Client: How does a small helical binder grip a surface where greasy valine and leucine side chains sit among glutamines and arginines that need polar partners? My target is an ester cyclase from Deinococcus, possibly just one domain.

Target: MTVLSFSGLASAGGSGAPTAPSIHADSRAAQQNVVLARQFYLPFNTGDVSVYSRILTKDWVDDALQPGQALGPAGFTPVIHYFRATMPDLHVENMDITASGDRVVVRSVISGTPVSDFLGVAPNGKKISFRAIDIHQIKNGQIVYTWHLEDLFSAAAQLSAK

Starting minibinder, 87 residues: SELEEVFDEYADIIRKIKDYDDLFQALLEYEQEALEKLEEVKEEYREQGKSEQALQDASIEYYALLDLAFEAFFEQNPKIEEEEAKQ

Modelled complex:
């Protein structure tokens, strides 16, 4: 029986240059879908939501929708504005991306320092960093559906720590 | 800007690329080089005593140029597909 080897120790403690995400794409079409999915994250970092009209269908489903959230770019634009107003230093970094067929899975880290109430916690100057996963489904060069989950318990615990 | 120079190099490089795998790799290489340049610019700004807003503006420029690189990648894909079909 072969013991599993954990190679993560080789990357510990380095102050190396920033790196692009690790990418696994099994076809030309999957490579194109990776790039399309990468565009989804630009407004988190820039505040410019104009890309959404290019890459999301009008009836794109953000699963799960917030109460009252409209489909498509129209519904997601207020979400971006809310997060950036709450955390002016909001940043999303893609860590790895796996694409096959019409699906792209993105693992990300979301970070920021809240300047207003977030997750039931008053602002206290703490920068938080929490993981997210998104699964995008692409049809005809646009994203038609995204399932997502954010580790908000970790974010809340970081904000609440003494 | 120094960030624009990295993008201009990428744009020139991809015009000569004839292979899909090379095209995708050029985009990945661009991103890494552009991120390294962004960090250099941010370090220089910190040494100059520039504001946090100036650092954020540099990051916003980087992401705007990254989107242009993504669009250039999409524009080049059809040209390579047409050339392969002639084979």
């Amino acid at each position: 029986m072969t013991v599993l080897s954990f190679s993560g120790l080789a990357s510990a403690g380095g102050s190396g240059a920033p790196t692009a995400p690790s990418i696994h794409a099994d076809s030309r079409a999957a490579q194109q879908n990776v790039v399309l999915a990468r565009q989804f994250y630009l407004p988190f970092n820039t505040g410019d939501v104009s890309v959404y009209s290019r890459i999301l269908t009008k009836d794109w489903v953000d699963d799960a929708l917030q109460p009252g959230q409209a489909l498509g770019p129209a519904g997601f634009t207020p979400v971006i504005h809310y997060f950036r107003a709450t955390m002016p230093d909001l940043h999303v970094e893609n860590m790895d991306i796996t694409a096959s067929g019409d699906r792209v899975v993105v693992r990300s880290v979301i970070s920021g320092t809240p300047v207003s109430d977030f997750l039931g916690v008053a602002p206290n100057g703490k920068k938080i960093s929490f993981r997210a996963i998104d699964i995008h489904q692409i049809k005809n060069g646009q994203i038609v559906y995204t399932w997502h989950l954010e580790d908000l318990f970790s974010a809340a615990a970081q904000l609440s720590a003494k | 800007s120094e960030l624009e120079e990295v993008f201009d190099e990428y744009a020139d490089i991809i015009r000569k690329i004839k292979d899909y795998d090379d095209l995708f790799q050029a985009l990945l290489e661009y991103e890494q080089e552009a991120l390294e340049k962004l960090e250099e610019v941010k370090e220089e700004y910190r040494e100059q005593g520039k504001s946090e807003q100036a650092l954020q503006d540099a990051s916003i420029e980087y992401y705007a140029l990254l989107d242009l690189a993504f669009e250039a990648f999409f524009e080049q894909n059809p040209k390579i597909e047409e050339e392969e079909a002639k084979q």

Consultant: It has to cover the hydrophobic patches without stranding the polar groups, here using its second and third helices. Each effect I describe reflects how a model rates a predicted interface, so structures and outcomes alike are computed, not measured.

Client: Each mutant alters the binder and is compared with the parent, the best design so far. What about glutamine in place of Asp67 and isoleucine in place of Phe70, both in helix 3?

Consultant: This outperforms the start in silico and becomes the parent. Gln67 keeps the hydrogen bond to target Gln39 and contact with Leu42, trading a salt bridge to Arg54 for packing against Val51. The smaller Ile70 retains target Val35 and Gln39 but leaves Arg38 and Leu42. The pair may fit more comfortably, though neither can be credited alone.

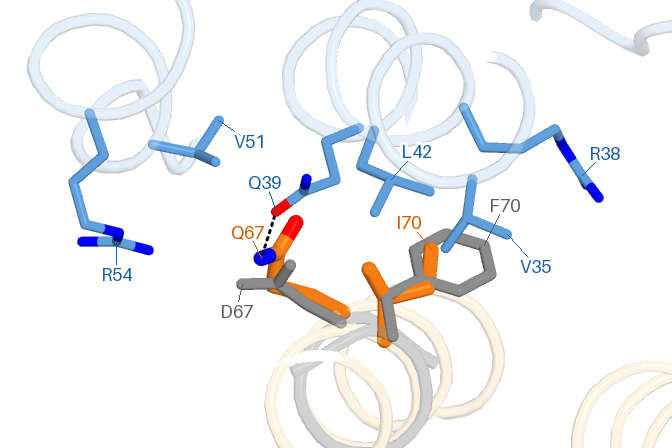
Gln67 and Ile70 (orange, old side chains gray) with target Val35, Gln39, Leu42 and Val51 (blue). Here and below, any dashes link polar atoms that lie close in one sampled model; the text follows the consensus of the predictions, so the two can differ.

Client: And proline in place of Ala64 with phenylalanine in place of Glu81, in the same helix?

Consultant: It badly underperforms in silico, with no reliable binding pose. The old residues only graze target Thr46 and Arg28, respectively, so I suspect proline's tendency to break helices.

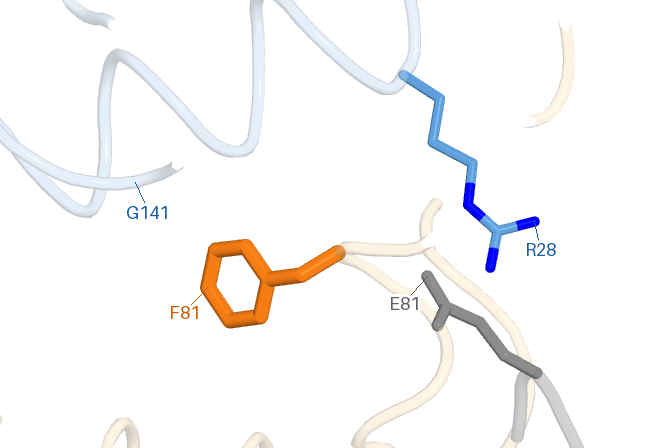
Phe81 near target Arg28, overlaid on the parent's pose.

Client: Glutamine in place of Glu31, in helix 2, and alanine in place of Tyr63, in helix 3?

Consultant: The parent far outperforms this mutant, which cannot be placed with confidence. Glutamine lacks the charge that pairs with target Arg38, and alanine lacks the ring that lies against target Leu42, Asn45 and His91. Either loss could matter.

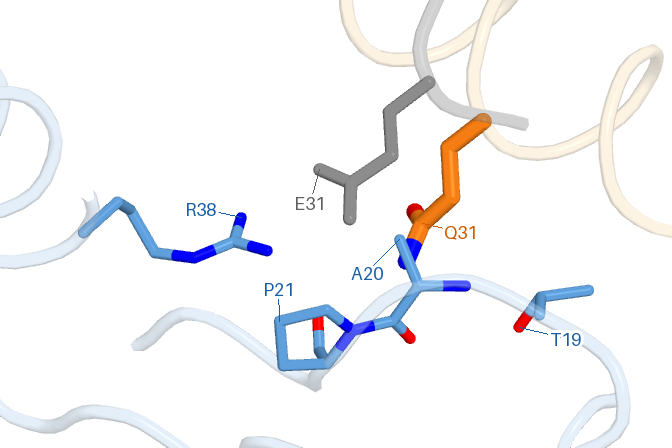
Binder Gln31 near target Ala20 and Arg38, overlaid on the parent's pose.

Client: How about histidine in place of Gln56 and arginine in place of Gln67, along helix 3?

Consultant: In silico it underperforms severely, and its docking is uncertain. Gln56 only brushes target Pro88 and Asp89, whereas Gln67 hydrogen-bonds to target Gln39. Arginine might crowd that spot or repel target Arg54.

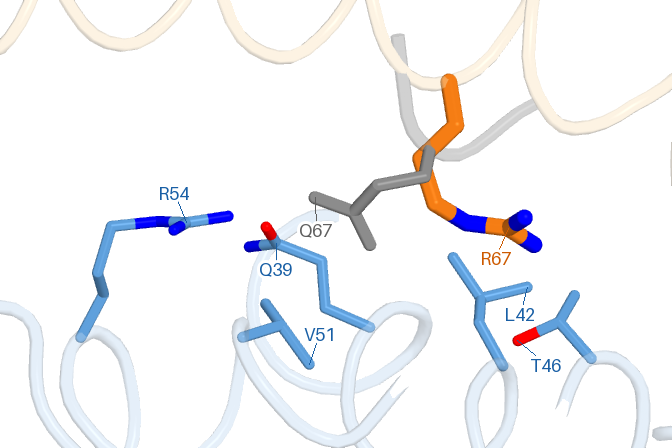
Arg67 near target Gln39, Leu42 and Arg54, overlaid on the parent's pose.

Client: In helix 2, leucine in place of Phe24 and glutamate in place of Leu35?

Consultant: That underperforms by a wide margin, without a dependable pose. Phe24 covers target Gln31 and Val35, while Leu35 rests on the target loop at Thr19 and Ala20. Shrinking one and charging the other plausibly spoils both patches.

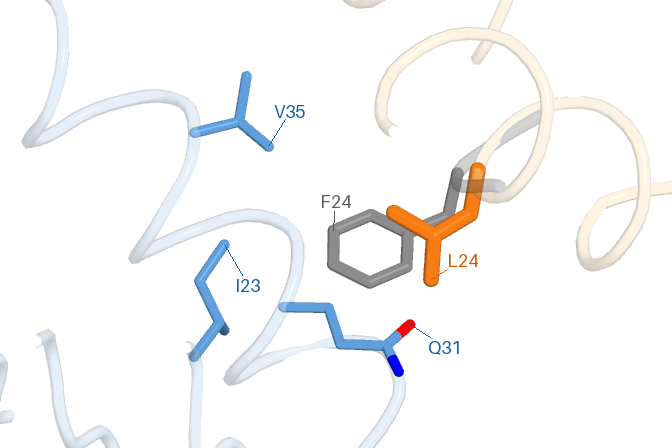
Leu24 near target Ile23, Gln31 and Val35, overlaid on the parent's pose.

Client: What of methionine in place of Phe24, with histidine in place of Asn77 in helix 3?

Consultant: It greatly underperforms in silico. Methionine still meets target Gln31 and Val35, and histidine skims target Gln32, but the binder shifts, losing packing elsewhere against target Ala20, Leu42 and Gln32. A flexible chain may position the helix less well than a ring.

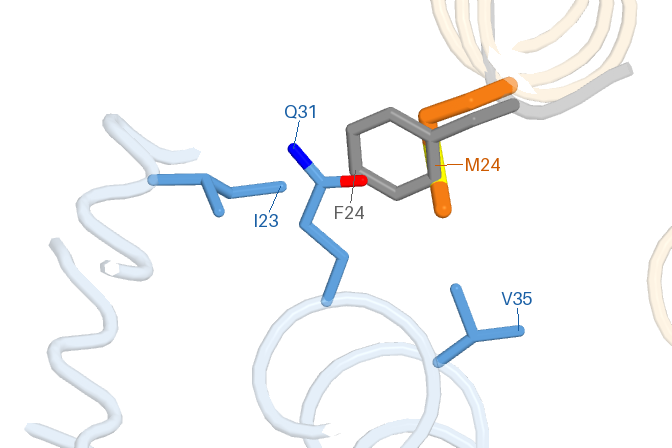
Met24 with target Ile23, Gln31 and Val35.

Client: Methionine in place of Leu28, in helix 2, and phenylalanine in place of Leu66, in helix 3?

Consultant: This mutant underperforms. Met28 engages target Ile23 more fully, but position 66 moves from target Leu42 to Arg38, and binder Glu84 loses its salt bridge to target Arg28. The bulkier ring may disturb how helix 3 sits.

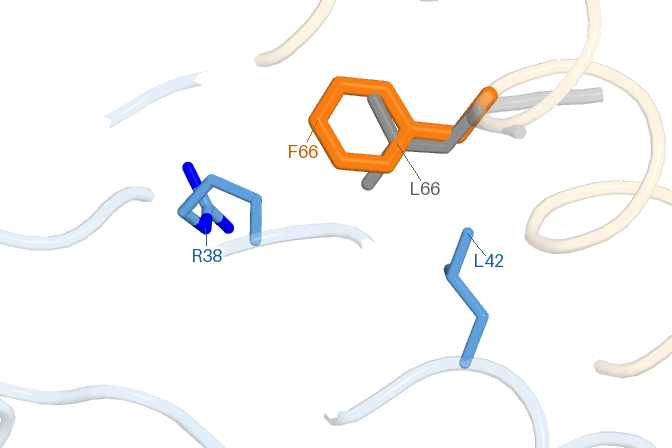
Phe66 with target Arg38 and Leu42.

Client: What happens with aspartate in place of Glu31 and alanine in place of Pro78?

Consultant: It outperforms the parent in silico, and both replacements carry forward. Asp31 keeps the salt bridge to target Arg38 and the packing against Ala20, while position 78 has no lasting target contact either way. The contacts don't explain the gain; a shorter acid may be easier to immobilize, or alanine may steady helix 3.

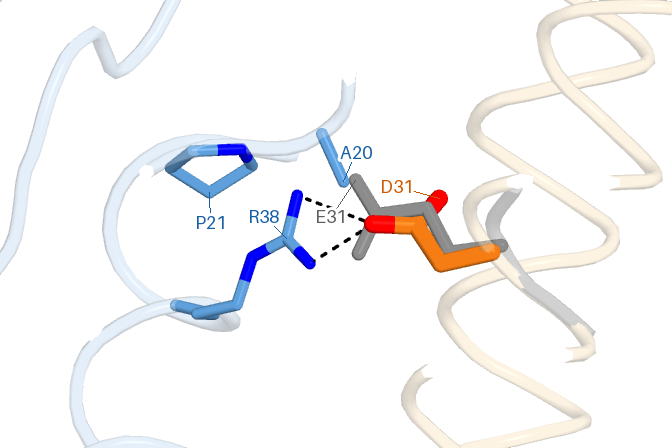
Asp31 with target Ala20, Pro21 and Arg38.

Client: Glutamine in place of Arg46, in helix 2, and methionine in place of Ile60, in helix 3?

Consultant: The pair underperforms the new parent. Position 46 stays off the interface, and methionine touches target Thr46 as isoleucine does, so the contacts offer no clear reason.

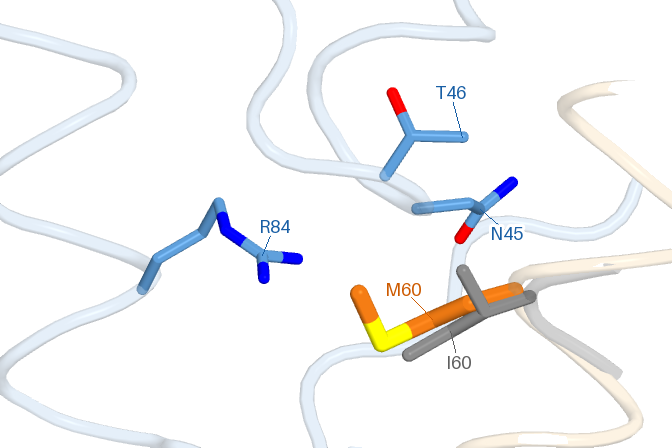
Met60 with target Asn45, Thr46 and Arg84.

Client: And phenylalanine in place of both Leu28 and Tyr63?

Consultant: In silico it underperforms heavily, leaving no trustworthy pose. Phe63 lacks the hydroxyl with which tyrosine can hydrogen-bond to target His91. However, a ring at 28, where leucine just reaches target Ile23, could also be too large.

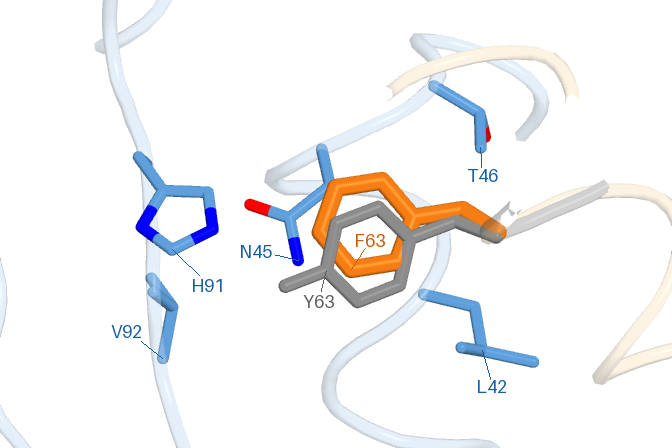
Phe63 near target Leu42, Asn45 and His91, overlaid on the parent's pose.

Client: Tyrosine in place of Phe24 and histidine in place of Ala64?

Consultant: This roughly matches the parent, which stays. Tyr24 preserves aromatic packing against target Gln31 and Val35, and His64 makes fuller contact with target Thr46, without evident net benefit.

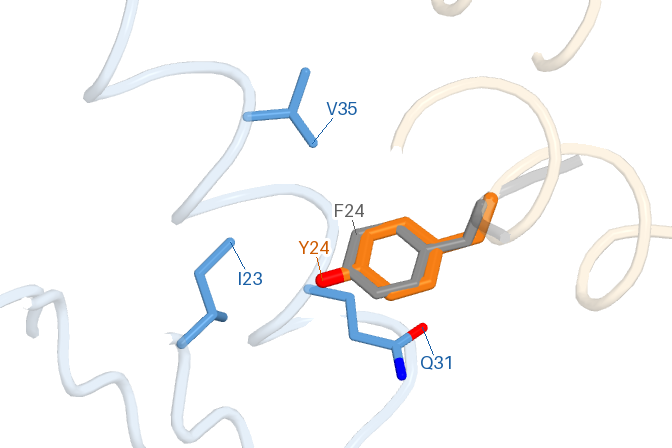
Tyr24 with target Ile23, Gln31 and Val35.

Client: What about leucine in place of Gln67 and, further along helix 3, aspartate in place of Glu84?

Consultant: The parent outperforms it by far in silico. Leucine lies against target Gln39 and Leu42 but cannot supply the hydrogen bond, and the shorter Asp84 loses the salt bridge to target Arg28. Both polar links may matter.

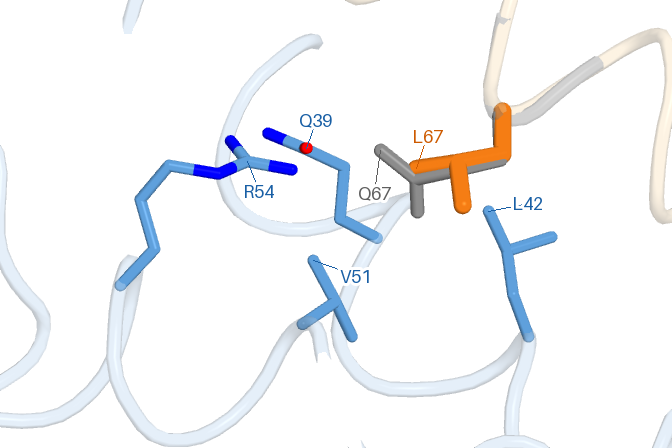
Leu67 with target Gln39, Leu42, Val51 and Arg54.

Client: Asparagine in place of Glu81 and isoleucine in place of Glu84?

Consultant: That mutant underperforms. Neither new residue holds a target contact, so the bridge from position 84 to target Arg28 disappears. Binder Asp21 pairs with that arginine instead, apparently without compensating.

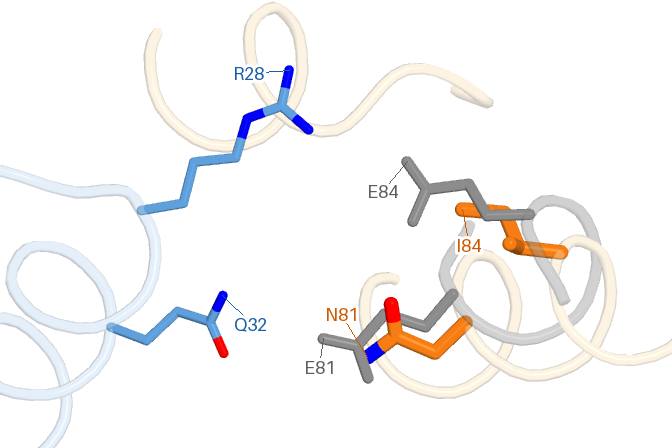
Asn81 and Ile84 with target Arg28 and Gln32.

Client: In the binder's helix 2, arginine in place of Leu27 and threonine in place of Gln32?

Consultant: It comes out about level in silico and is not kept. Arg27 maintains contact with target Val35, presumably through its hydrocarbon stem, despite the like charge of target Arg38 nearby. Thr32 gives up hydrogen bonds to the target backbone at Pro18 and Ala20, suggesting those are dispensable.

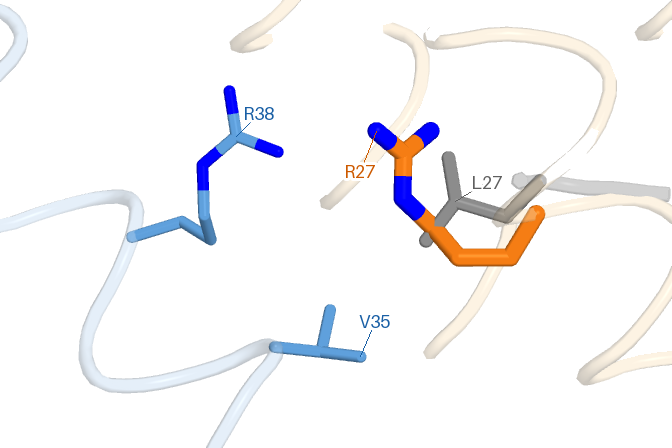
Arg27 with target Val35 and Arg38.

Client: Histidine in place of Asn77, now with arginine in place of Glu81?

Consultant: It underperforms sharply. His77 preserves the hydrogen bond to target Gln32, but Arg81 finds no steady partner, and binder Asp21 again takes over target Arg28 from binder Glu84. Reversing a charge near that arginine may be responsible, although histidine appears in both poorly faring mutants at 77.

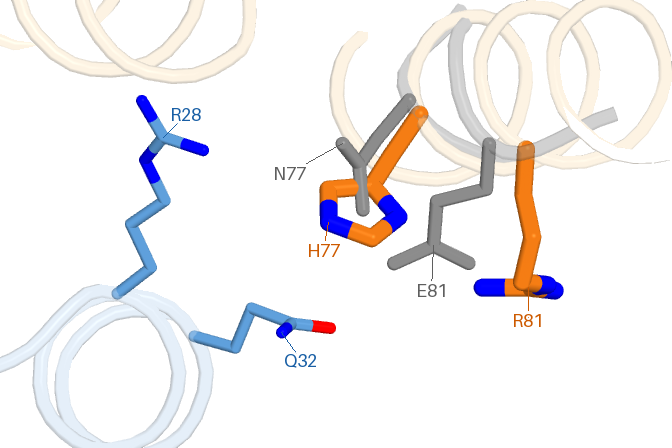
His77 and Arg81 with target Arg28 and Gln32.

Client: Glutamate in place of Tyr20, in helix 2, with phenylalanine in place of Tyr63?

Consultant: This underperforms by a large margin in silico. Glu20 still touches target Arg28 but loses the hydrogen bond to target Gln31 and packing against target Gln32. Phe63 keeps the ring contacts without the bond to target His91. Both mutants carrying Phe63 fare badly, which implicates the hydroxyl without isolating it.

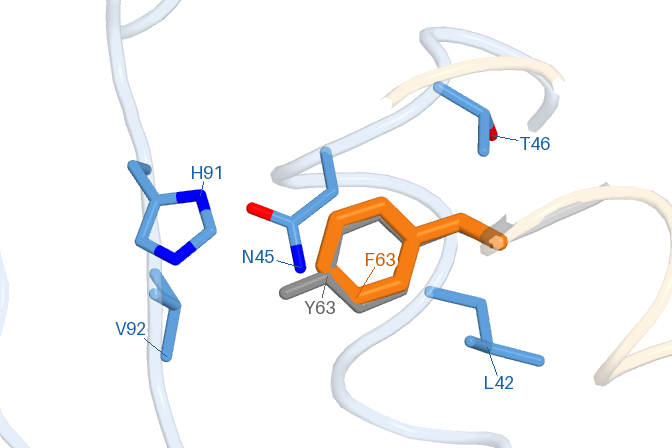
Phe63 with target Leu42, Asn45 and His91.

Client: Glutamine in place of Glu39, in helix 2, and aspartate in place of Asn77?

Consultant: It performs about the same as the parent, which is retained. Binder Gln39 adds target Ala17 to its Pro18 contact. Asp77 keeps the bond to target Gln32 and gains a salt bridge to target Arg28, whose benefit may be offset by the cost of shedding water.

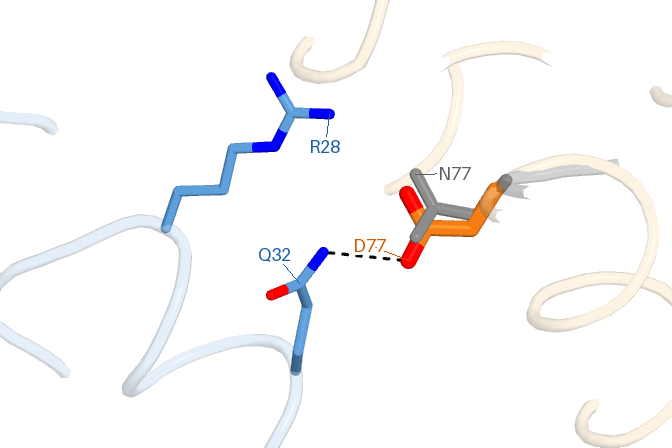
Asp77 with target Arg28 and Gln32.

Client: Which design is best overall?

Consultant: The one carrying Asp31, Gln67, Ile70 and Ala78. It far outperforms the start in silico, with a confidently predicted interface.

Final sequence: SELEEVFDEYADIIRKIKDYDDLFQALLEYDQEALEKLEEVKEEYREQGKSEQALQDASIEYYALLQLAIEAFFEQNAKIEEEEAKQ

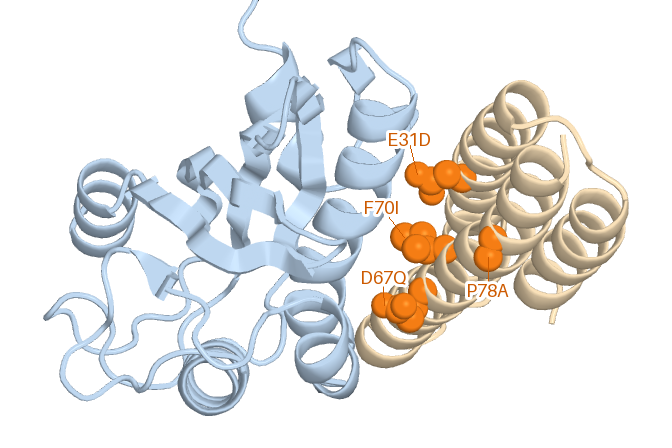
The final complex, with the target pale blue, the binder pale orange and the changed side chains as orange spheres.

Client: So what does this target want from a binder?

Consultant: The predictions favor a hydrophobic core with well-placed polar partners, though paired replacements leave individual roles inferred. Around target Val35, they favor an aromatic ring at binder position 24 and isoleucine at 70, alongside binder Phe73 and Phe74. Leucine suits 66, against target Leu42, and 35, against the target loop.

The favored hydrogen bonds run from binder Tyr20 to target Gln31, binder Tyr63 to target His91, binder Gln67 to target Gln39, and asparagine or aspartate at 77 to target Gln32. Acids should meet the arginines: a short one at 31 for target Arg38, and the longer glutamate at 84 for target Arg28.

The predictions argue against proline within helix 3, stripping those tyrosines of their hydroxyls, arginine or leucine at 67, histidine at 77, and positive charge at 81. They favor preserving this polar network over simply adding contacts.